Biochemist: A lone tryptophan lies in the strands of our target, small ribosomal subunit protein bS6 from Deferribacterales, and an antibody Fv is modelled against that face.

The target sequence is: MRVYETLFIVKPDLSQEDANKVFEQFKELIVKHNGKILHEEVWGKKTLAYKIQKFSEGYYFLINFEAEADFPKELERRFRLNESVIRFIVIKIDGKKFKLRNQPKKEETTPEEPKETVEEAKNEE

The starting Fv is: VH: QVQLVQSGAEVKKPGSSVKVSCKASGGNFSYYAYHWVRQAPGQGLEYLGYIMLLLALINYNEKFKGRVTITADKSTSTAYMELSSLRSEDTAVYYCARGGSTSLTGSILYWGQGTMVTVSS VL: DVVMTQSPLSLPVTLGQPASISCRSSQSLLQSNYFSYLYWFQQRPGQSPRRLIYKGSNRDSGVPDRFSGSGSGTDFTLKISRVEAEDVGVYYCMQGLKPPLTFGQGTKLEIK

Backbone model:
């Protein structure tokens, strides 16, 4: 079991309610694959720093979760298949630091590139 | 080694604009938030906003609404902060800063050397 | 915005003696009972800020062990067990939970 963080963007032409359904779908996916939700955030509809698929806004959702090492690739595959998801990232984080209240120096000494960064779908222009 | 190198000092007239650059090295430029913080002489730190390219994130401190523009150029690994309609109160050292990890919760670790912007009438 | 309040704003200390700086936030900085998103910075005269403590109490690499952070939720403390001459400067707390990120007013530490 490893600790991961995902943030993904849902296209803005859904209602908040329908965007939240997409969010719940991915939380259920994590749980169904024997993962555990550790933390979640709903950021709401935000203006993008640049357009993605011609959209200037998007709904942002963040999940911290535990899962087996082979699950992040399945999560990314499911993100790529969902037409409502316009951008995502899945990164591995230091599970010891995440679970410990007083985490030591690893944050600043580790190359910030995720050691196990998995590919993310990017909007192409 | 992470380094943030900022453009040189500037002297500006009231009503003009200034654009400060911050060239980053060490790591994938798009994966980190680049923050802007200023400090007027003898004063404390004041947050301006951030950009993070990977997830198209941009956020501004509403205090500076309409006057601050933050951009970034992936190809040169350079973040920019532009402040318009300058006033004498905008005289400050402007810092860029980067987080210590790709975690999206606010973490500032690495700081540029600062850029003095003097607005004098 | 989350308001960060430091005390004292001026802290004269005798060399070798302890120093303590308080920081209070207007909102809890504790995220889902995991971390308090509270950071401490040191700014020596004429220098850029340097992070000392992240997420409440974690000391950054290269920071002497005489520096320690404690507290949770809304109340935080930075302690220096034995103040040295190189510790002169201004100390800032910062919250990293909710944009815009906000800093305390600063505490100027001086050797008396």
């Amino acid at each position: 079991m490893r600790v991961y963080e995902t943030l993904f963007i849902v296209k803005p032409d859904l209602s908040q309610e329908d965007a939240n359904k997409v969010f719940e779908q991915f939380k259920e996916l994590i749980v169904k694959h024997n993962g555990k939700i550790l933390h979640e955030e709903v950021w709401g509809k935000k203006t993008l720093a640049y357009k993605i698929q011609k959209f200037s806004e998007g709904y942002y959702f963040l999940i911290n979760f535990e899962a087996e090492a082979d699950f992040p690739k399945e999560l990314e595959r499911r993100f790529r298949l969902n037409e409502s998801v316009i951008r995502f990232i899945v990164i591995k984080i230091d599970g010891k630091k995440f679970k410990l209240r007083n985490q030591p120096k690893k944050e600043e000494t580790t190359p910030e590139e995720p050691k196990e960064t998995v590919e993310e779908a990017k909007n192409e222009e | 080694q992470v380094q943030l190198v900022q453009s040189g000092a500037e002297v500006k007239k009231p009503g003009s604009s200034v654009k400060v650059s911050c060239k980053a090295s060490g790591g994938n430029f798009s994966y980190y938030a680049y923050h802007w913080v200023r400090q007027a002489p003898g004063q404390g730190l004041e947050y301006l906003g951030y950009i993070m390219l990977l997830l198209a994130l941009i956020n501004y401190n509403e205090k500076f609404k309409g006057r601050v523009t933050i951009t970034a150029d992936k190809s040169t690994s350079t973040a920019y902060m532009e402040l318009s309609s300058l006033r004498s109160e905008d005289t400050a050292v402007y810092y860029c800063a980067r987080g210590g990890s790709t975690s999206l919760t606010g973490s500032i670790l690495y700081w540029g050397q600062g850029t003095m912007v003097t607005v004098s009438s | 915005d989350v308001v960060m309040t430091q005390s004292p704003l001026s802290l004269p200390v005798t060399l070798g003696q302890p120093a303590s700086i308080s920081c209070r936030s207007s909102q809890s900085l504790l995220q889902s009972n995991y971390f308090s998103y509270l950071y401490w910075f040191q700014q020596r005269p004429g220098q850029s800020p340097r992070r000392l403590i992240y997420k409440g109490s974690n000391r950054d690499s290269g920071v002497p062990d005489r520096f320690s952070g404690s507290g949770s939720g809304t109340d935080f403390t930075l302690k220096i067990s034995r103040v040295e001459a190189e510790d002169v400067g201004v100390y800032y707390c910062m919250q990293g939970l909710k944009p815009p990120l906000t800093f305390g007013q600063g505490t100027k530490l001086e050797i008396k």

How do they meet?

Structural biologist: All structures and outcomes here are computed, not measured. Numbering is sequential along each chain; H: and L: mark the heavy and light chains, and unprefixed residues are the target's. CDR-H2 lays leucines against that tryptophan, Trp43, and against Leu7 and Ile89, while CDR-L1 meets His39 and Phe98. Each design is compared with the template, the best so far.

Biochemist: What about H:glycine 27 to leucine, H:leucine 55 to aspartate and L:serine 32 to aspartate?

Structural biologist: A large predicted loss, with no reliable pose. In the template, H:Leu55 rests against Leu7 and Ile89, L:Ser32 hydrogen-bonds to His39, and H:Gly27 has no consistent partner. Burying a charge among hydrophobic residues is a plausible cost, but the substitutions aren't separated.

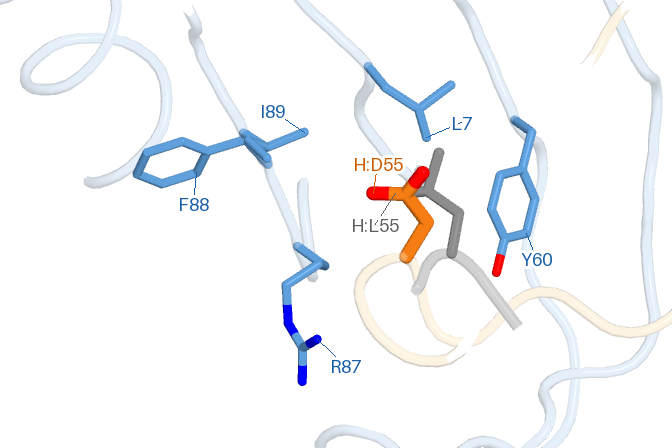
H:leucine 55 to aspartate, old side chain gray and new orange, with target residues including Leu7 and Ile89 in blue. These views use one predicted model apiece and draw its polar contacts as dashes; only those that persist from model to model count as bonds in the text.

Biochemist: And H:alanine 56 to isoleucine, in CDR-H2?

Structural biologist: Predicted binding is far weaker. H:Ala56 nestles against Leu48 and Tyr50, its backbone hydrogen-bonding to Ala49 and Tyr60. Isoleucine yields no trustworthy pose; its branched side chain probably crowds that close approach.

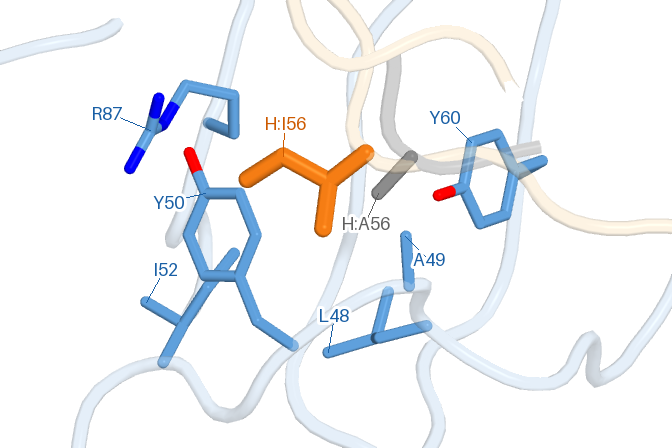
H:alanine 56 to isoleucine, beside Leu48, Ala49 and Tyr50.

Biochemist: How does H:alanine 56 to phenylalanine fare?

Structural biologist: It is strongly disfavored by the calculation. A ring could in principle stack on Tyr50, but no dependable pose emerges, suggesting too little room where alanine's methyl sits.

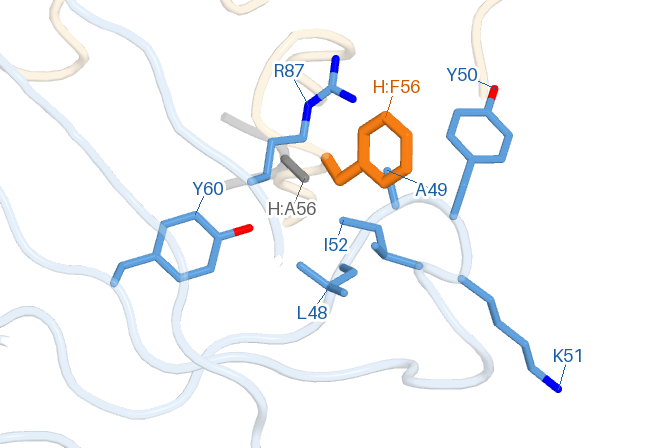
H:alanine 56 to phenylalanine, with Leu48, Tyr50 and Ile52.

Biochemist: In CDR-L2, what does L:serine 57 to lysine do?

Structural biologist: Predicted affinity is about the same. The pose shifts, but neither residue holds a lasting contact, so the added charge seems to find no partner. The starting Fv remains the template.

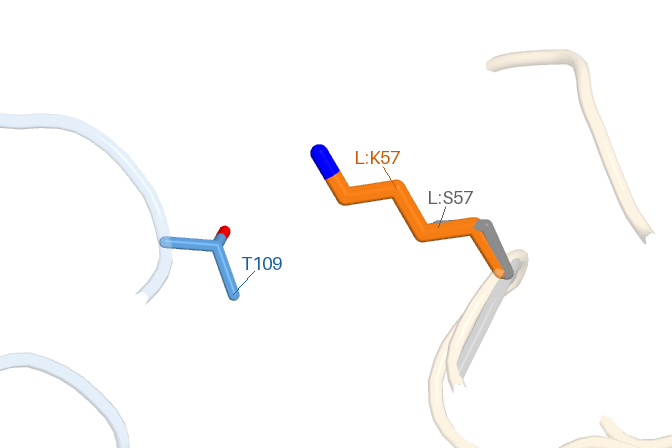
L:serine 57 to lysine near Thr109, with the old binder laid onto the new pose.

Biochemist: Take H:asparagine 28 to lysine with H:isoleucine 51 to leucine.

Structural biologist: A predicted gain, and both enter the template. In CDR-H1, H:Asn28 grazes Glu113, whereas the lysine has no regular partner. In CDR-H2, H:Ile51 packs against Ala49, which the leucine only brushes. The pose moves, and L:Tyr34 comes off Leu38. These contacts don't explain the gain.

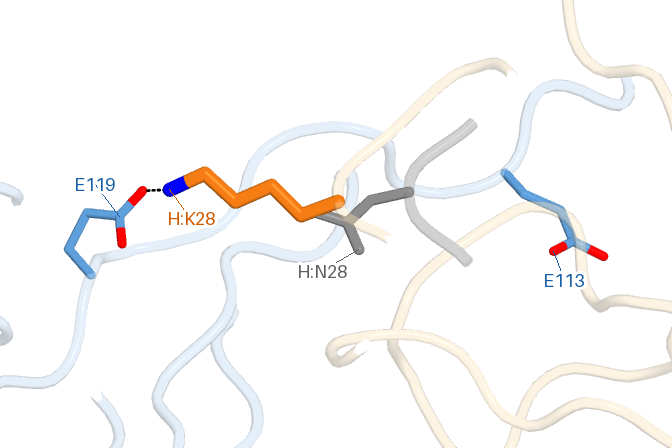
H:asparagine 28 to lysine, with Glu113 and Glu119.

Biochemist: What follows from H:lysine 28 to threonine, L:asparagine 33 to aspartate and L:phenylalanine 35 to tyrosine?

Structural biologist: Predicted affinity decreases. Neither residue at H:28 engages the target. In CDR-L1, L:Asn33 lies against His39 and Phe98, while aspartate hardly reaches Phe98; the ring at L:35 moves from Phe98 to Lys97 as the pose shifts. Looser packing around Phe98 may be the cost.

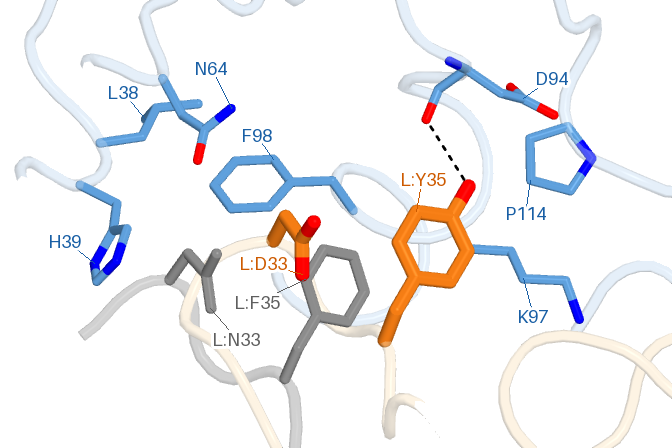
L:phenylalanine 35 to tyrosine and L:asparagine 33 to aspartate, with His39, Lys97 and Phe98.

Biochemist: And L:tyrosine 34 to arginine, in the same loop?

Structural biologist: Predicted binding is essentially unchanged, so tyrosine stays. It only skims Arg101, whereas arginine forms a salt bridge with Glu66 in a different pose. The bridge may merely repay the cost of taking water from both charges.

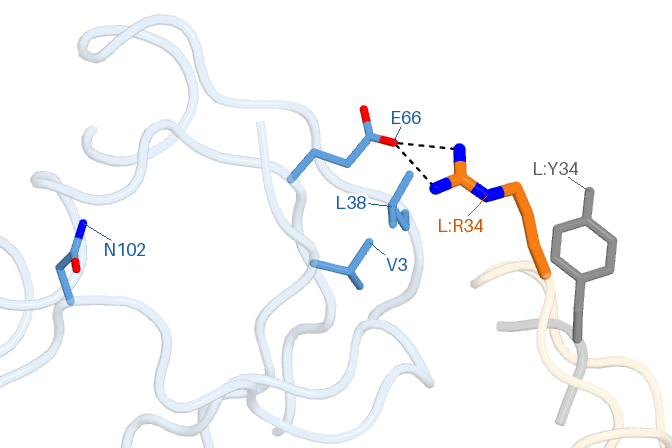
L:tyrosine 34 to arginine, with Val3, Leu38 and Glu66.

Biochemist: How about H:leucine 55 to phenylalanine with L:glutamine 31 to phenylalanine?

Structural biologist: The calculation disfavors the pair. H:Phe55 keeps leucine's contacts with Leu7, Phe88 and Ile89 and adds others, including Phe8 and Ile9. L:Phe31 trades glutamine's hydrogen bonds to His39 and Glu41 for packing against Val3, Leu38 and Asn64, and L:Ser32 loses its bond to His39. The rings may push the Fv into a poorer position despite touching more residues.

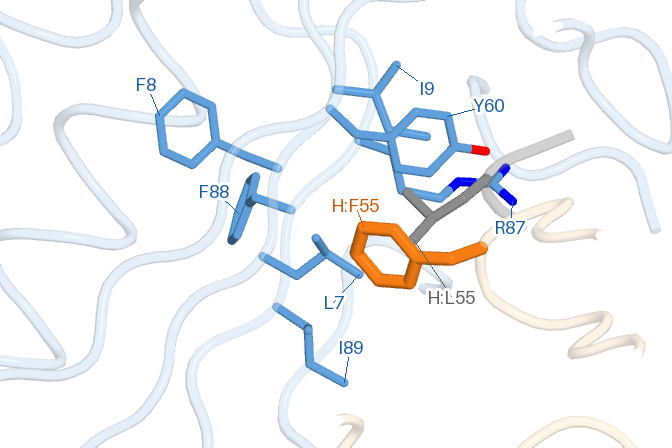
H:leucine 55 to phenylalanine, among Leu7, Ile9, Phe88 and Ile89.

Biochemist: What of H:leucine 104 to phenylalanine, in CDR-H3, with L:asparagine 58 to phenylalanine, in CDR-L2?

Structural biologist: No appreciable predicted change, and neither is kept. In a shifted pose, H:Phe104 retains Leu7 and leans on Glu5, but lacks leucine's Trp43 contact and backbone hydrogen bond to Glu5. L:58 swaps a hydrogen bond to Arg101 for packing against Lys97. The trades may cancel.

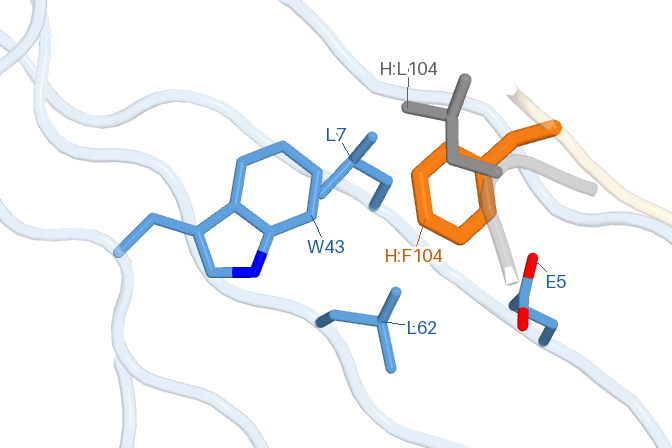
H:leucine 104 to phenylalanine, with Glu5, Leu7 and Trp43.

Biochemist: Consider L:glutamine 31 to leucine, L:asparagine 33 to glutamate and L:serine 36 to valine.

Structural biologist: Predicted binding is stronger, and this design becomes the template. L:Leu31 stays against His39 without glutamine's hydrogen bonds. L:Glu33 leaves His39, forms a salt bridge with Lys97 and bonds backbone to backbone with Phe98. L:Val36 packs against Phe98, where serine has no stable contact. As the pose adjusts, L:Leu30 also meets Phe98, L:Tyr34 gains Val3 and a hydrogen bond to Glu66, and L:Ser32 loses its His39 bond. Charge pairing beside hydrophobic cover plausibly suits this target loop, though the credit belongs to the set.

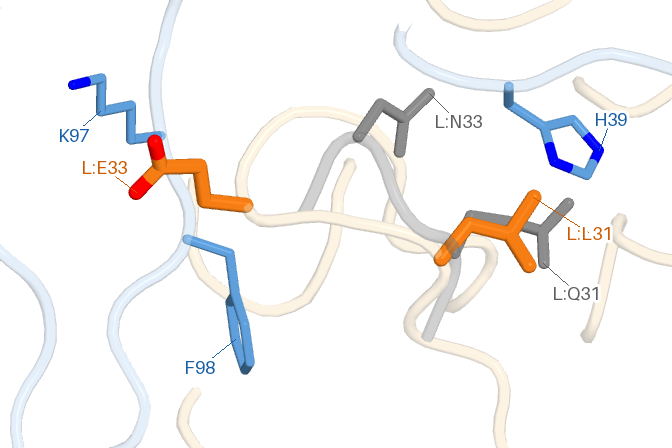
L:asparagine 33 to glutamate and L:glutamine 31 to leucine near His39, Lys97 and Phe98, with the old binder laid onto the new pose.

Biochemist: What does L:aspartate 60 to leucine do in CDR-L2?

Structural biologist: Predicted affinity holds level, and the template stands. Aspartate grazes Pro111; leucine finds no steady partner. The pose shifts and L:Ser57 gains a hydrogen bond to the Lys99 backbone, without evident benefit.

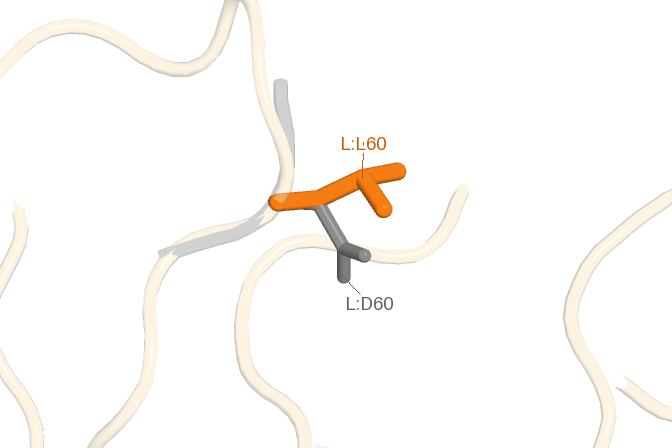
L:aspartate 60 to leucine, with no target residue close enough to draw.

Biochemist: And H:alanine 56 to lysine, L:phenylalanine 35 to glutamine and L:tyrosine 54 to phenylalanine?

Structural biologist: Predicted affinity decreases sharply, leaving no credible pose. In the template, H:Ala56 fits against Leu48, Tyr50 and Ile52; L:Phe35 covers Val3, Leu38, Asn64 and Ile93; and the framework's L:Tyr54 hydrogen-bonds to Asp94. Crowding at H:56 would fit the earlier designs, but losing the L:35 ring or the L:54 hydroxyl could contribute.

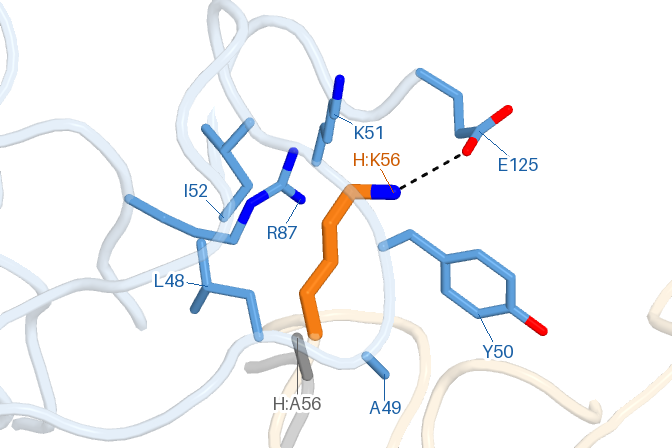
H:alanine 56 to lysine, with Leu48, Tyr50 and Ile52.

Biochemist: In CDR-H3, how does H:glycine 100 to serine compare?

Structural biologist: The calculation is indifferent, so glycine stays. It brushes Glu113, and serine makes no persistent contact, suggesting a peripheral position.

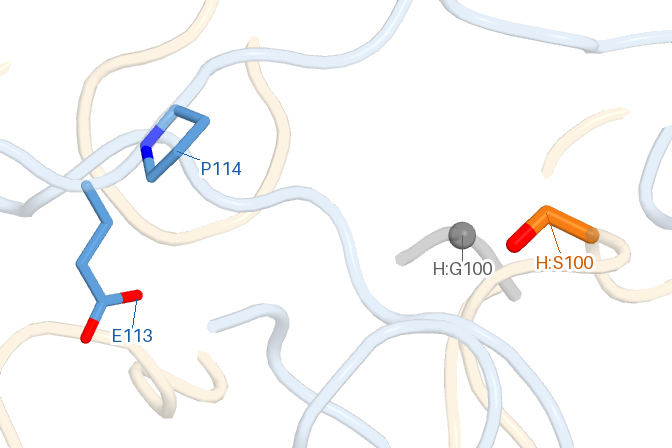
H:glycine 100 to serine, near Glu113 and Pro114.

Biochemist: And H:threonine 102 to aspartate, in that loop?

Structural biologist: Predicted affinity increases, and aspartate joins the template. Both residues make only glancing contact with Ile93, and L:Leu30 comes off Phe98. The gain belongs to this substitution, but the contacts don't account for it.

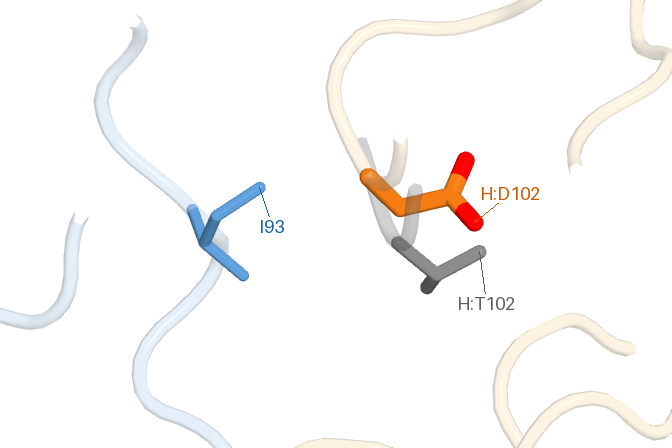
H:threonine 102 to aspartate, beside Ile93.

Biochemist: What about H:glycine 26 to tyrosine, H:alanine 56 to tryptophan and L:tyrosine 34 to aspartate?

Structural biologist: A large predicted loss. H:26, in CDR-H1, has no firm contact either way. H:Trp56 keeps the backbone bond to Ala49 and reaches Ile9, Ile86 and Arg87, but loses alanine's Tyr50 packing and Tyr60 bond; H:Leu53 also loses its bond to Tyr50. L:Asp34 gives up tyrosine's Val3 and Glu66 contacts and takes over the Lys97 salt bridge from L:Glu33. Both loops appear displaced, and new packing elsewhere doesn't seem to compensate.

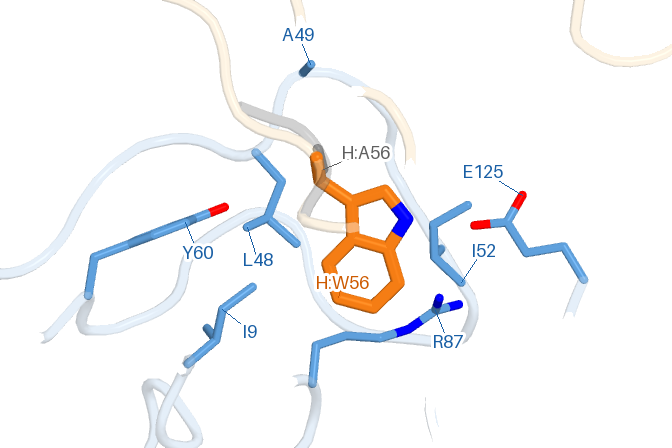
H:alanine 56 to tryptophan, with Ile9, Leu48, Ile52 and Arg87.

Biochemist: How does L:tyrosine 54 to histidine fare?

Structural biologist: Predicted binding is much the same, so tyrosine remains. It packs against and hydrogen-bonds to Asp94, whereas histidine just skims Asp94 and Gly95. A new hydrogen bond from L:Asn58 to the Lys96 backbone may offset that.

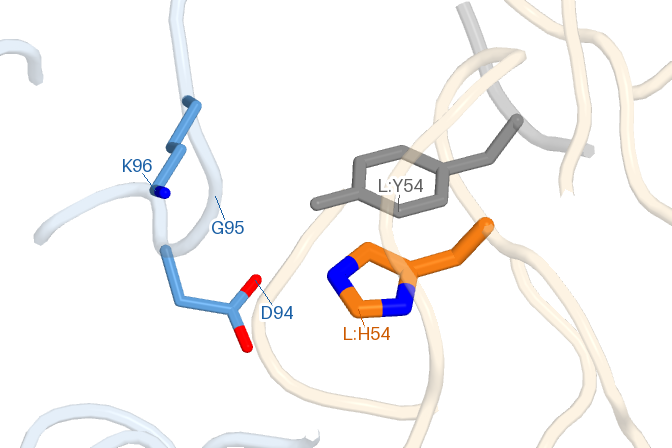
L:tyrosine 54 to histidine, with Asp94, Gly95 and Lys96.

Biochemist: Which design ranks highest overall?

Structural biologist: The one carrying H:Lys28, H:Leu51, H:Asp102, L:Leu31, L:Glu33 and L:Val36. Its predicted binding is far stronger than the starting Fv's, and its interface is modelled with confidence.

Its sequence is: VH: QVQLVQSGAEVKKPGSSVKVSCKASGGKFSYYAYHWVRQAPGQGLEYLGYLMLLLALINYNEKFKGRVTITADKSTSTAYMELSSLRSEDTAVYYCARGGSDSLTGSILYWGQGTMVTVSS VL: DVVMTQSPLSLPVTLGQPASISCRSSQSLLLSEYFVYLYWFQQRPGQSPRRLIYKGSNRDSGVPDRFSGSGSGTDFTLKISRVEAEDVGVYYCMQGLKPPLTFGQGTKLEIK

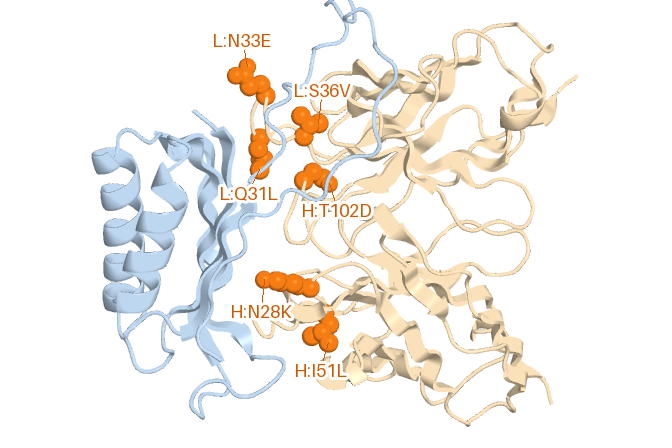
The whole final complex, target pale blue and binder pale orange, with side chains that differ from the start as orange spheres.

Biochemist: So what does this target want from a binder?

Structural biologist: The predictions favor leucines on its hydrophobic strands: H:Leu55 and H:Leu104 against Leu7 and Ile89, and H:Leu57 against Trp43 and Tyr60. They favor a small residue, alanine, at H:56, where the CDR-H2 backbone bonds to Ala49 and Tyr60. In CDR-L1 they favor, as a set, leucine against His39, glutamate beside Lys97 and valine against Phe98, with the aromatic L:Tyr34 and L:Phe35 retained over Val3. Aspartate at H:102 is favored for no visible reason, while substitutions at the fringe change little.

Above all, they argue against bulk at H:56. With less certainty, since those substitutions come in groups, they also argue against aspartate or phenylalanine at H:55 and more polar replacements for L:Phe35.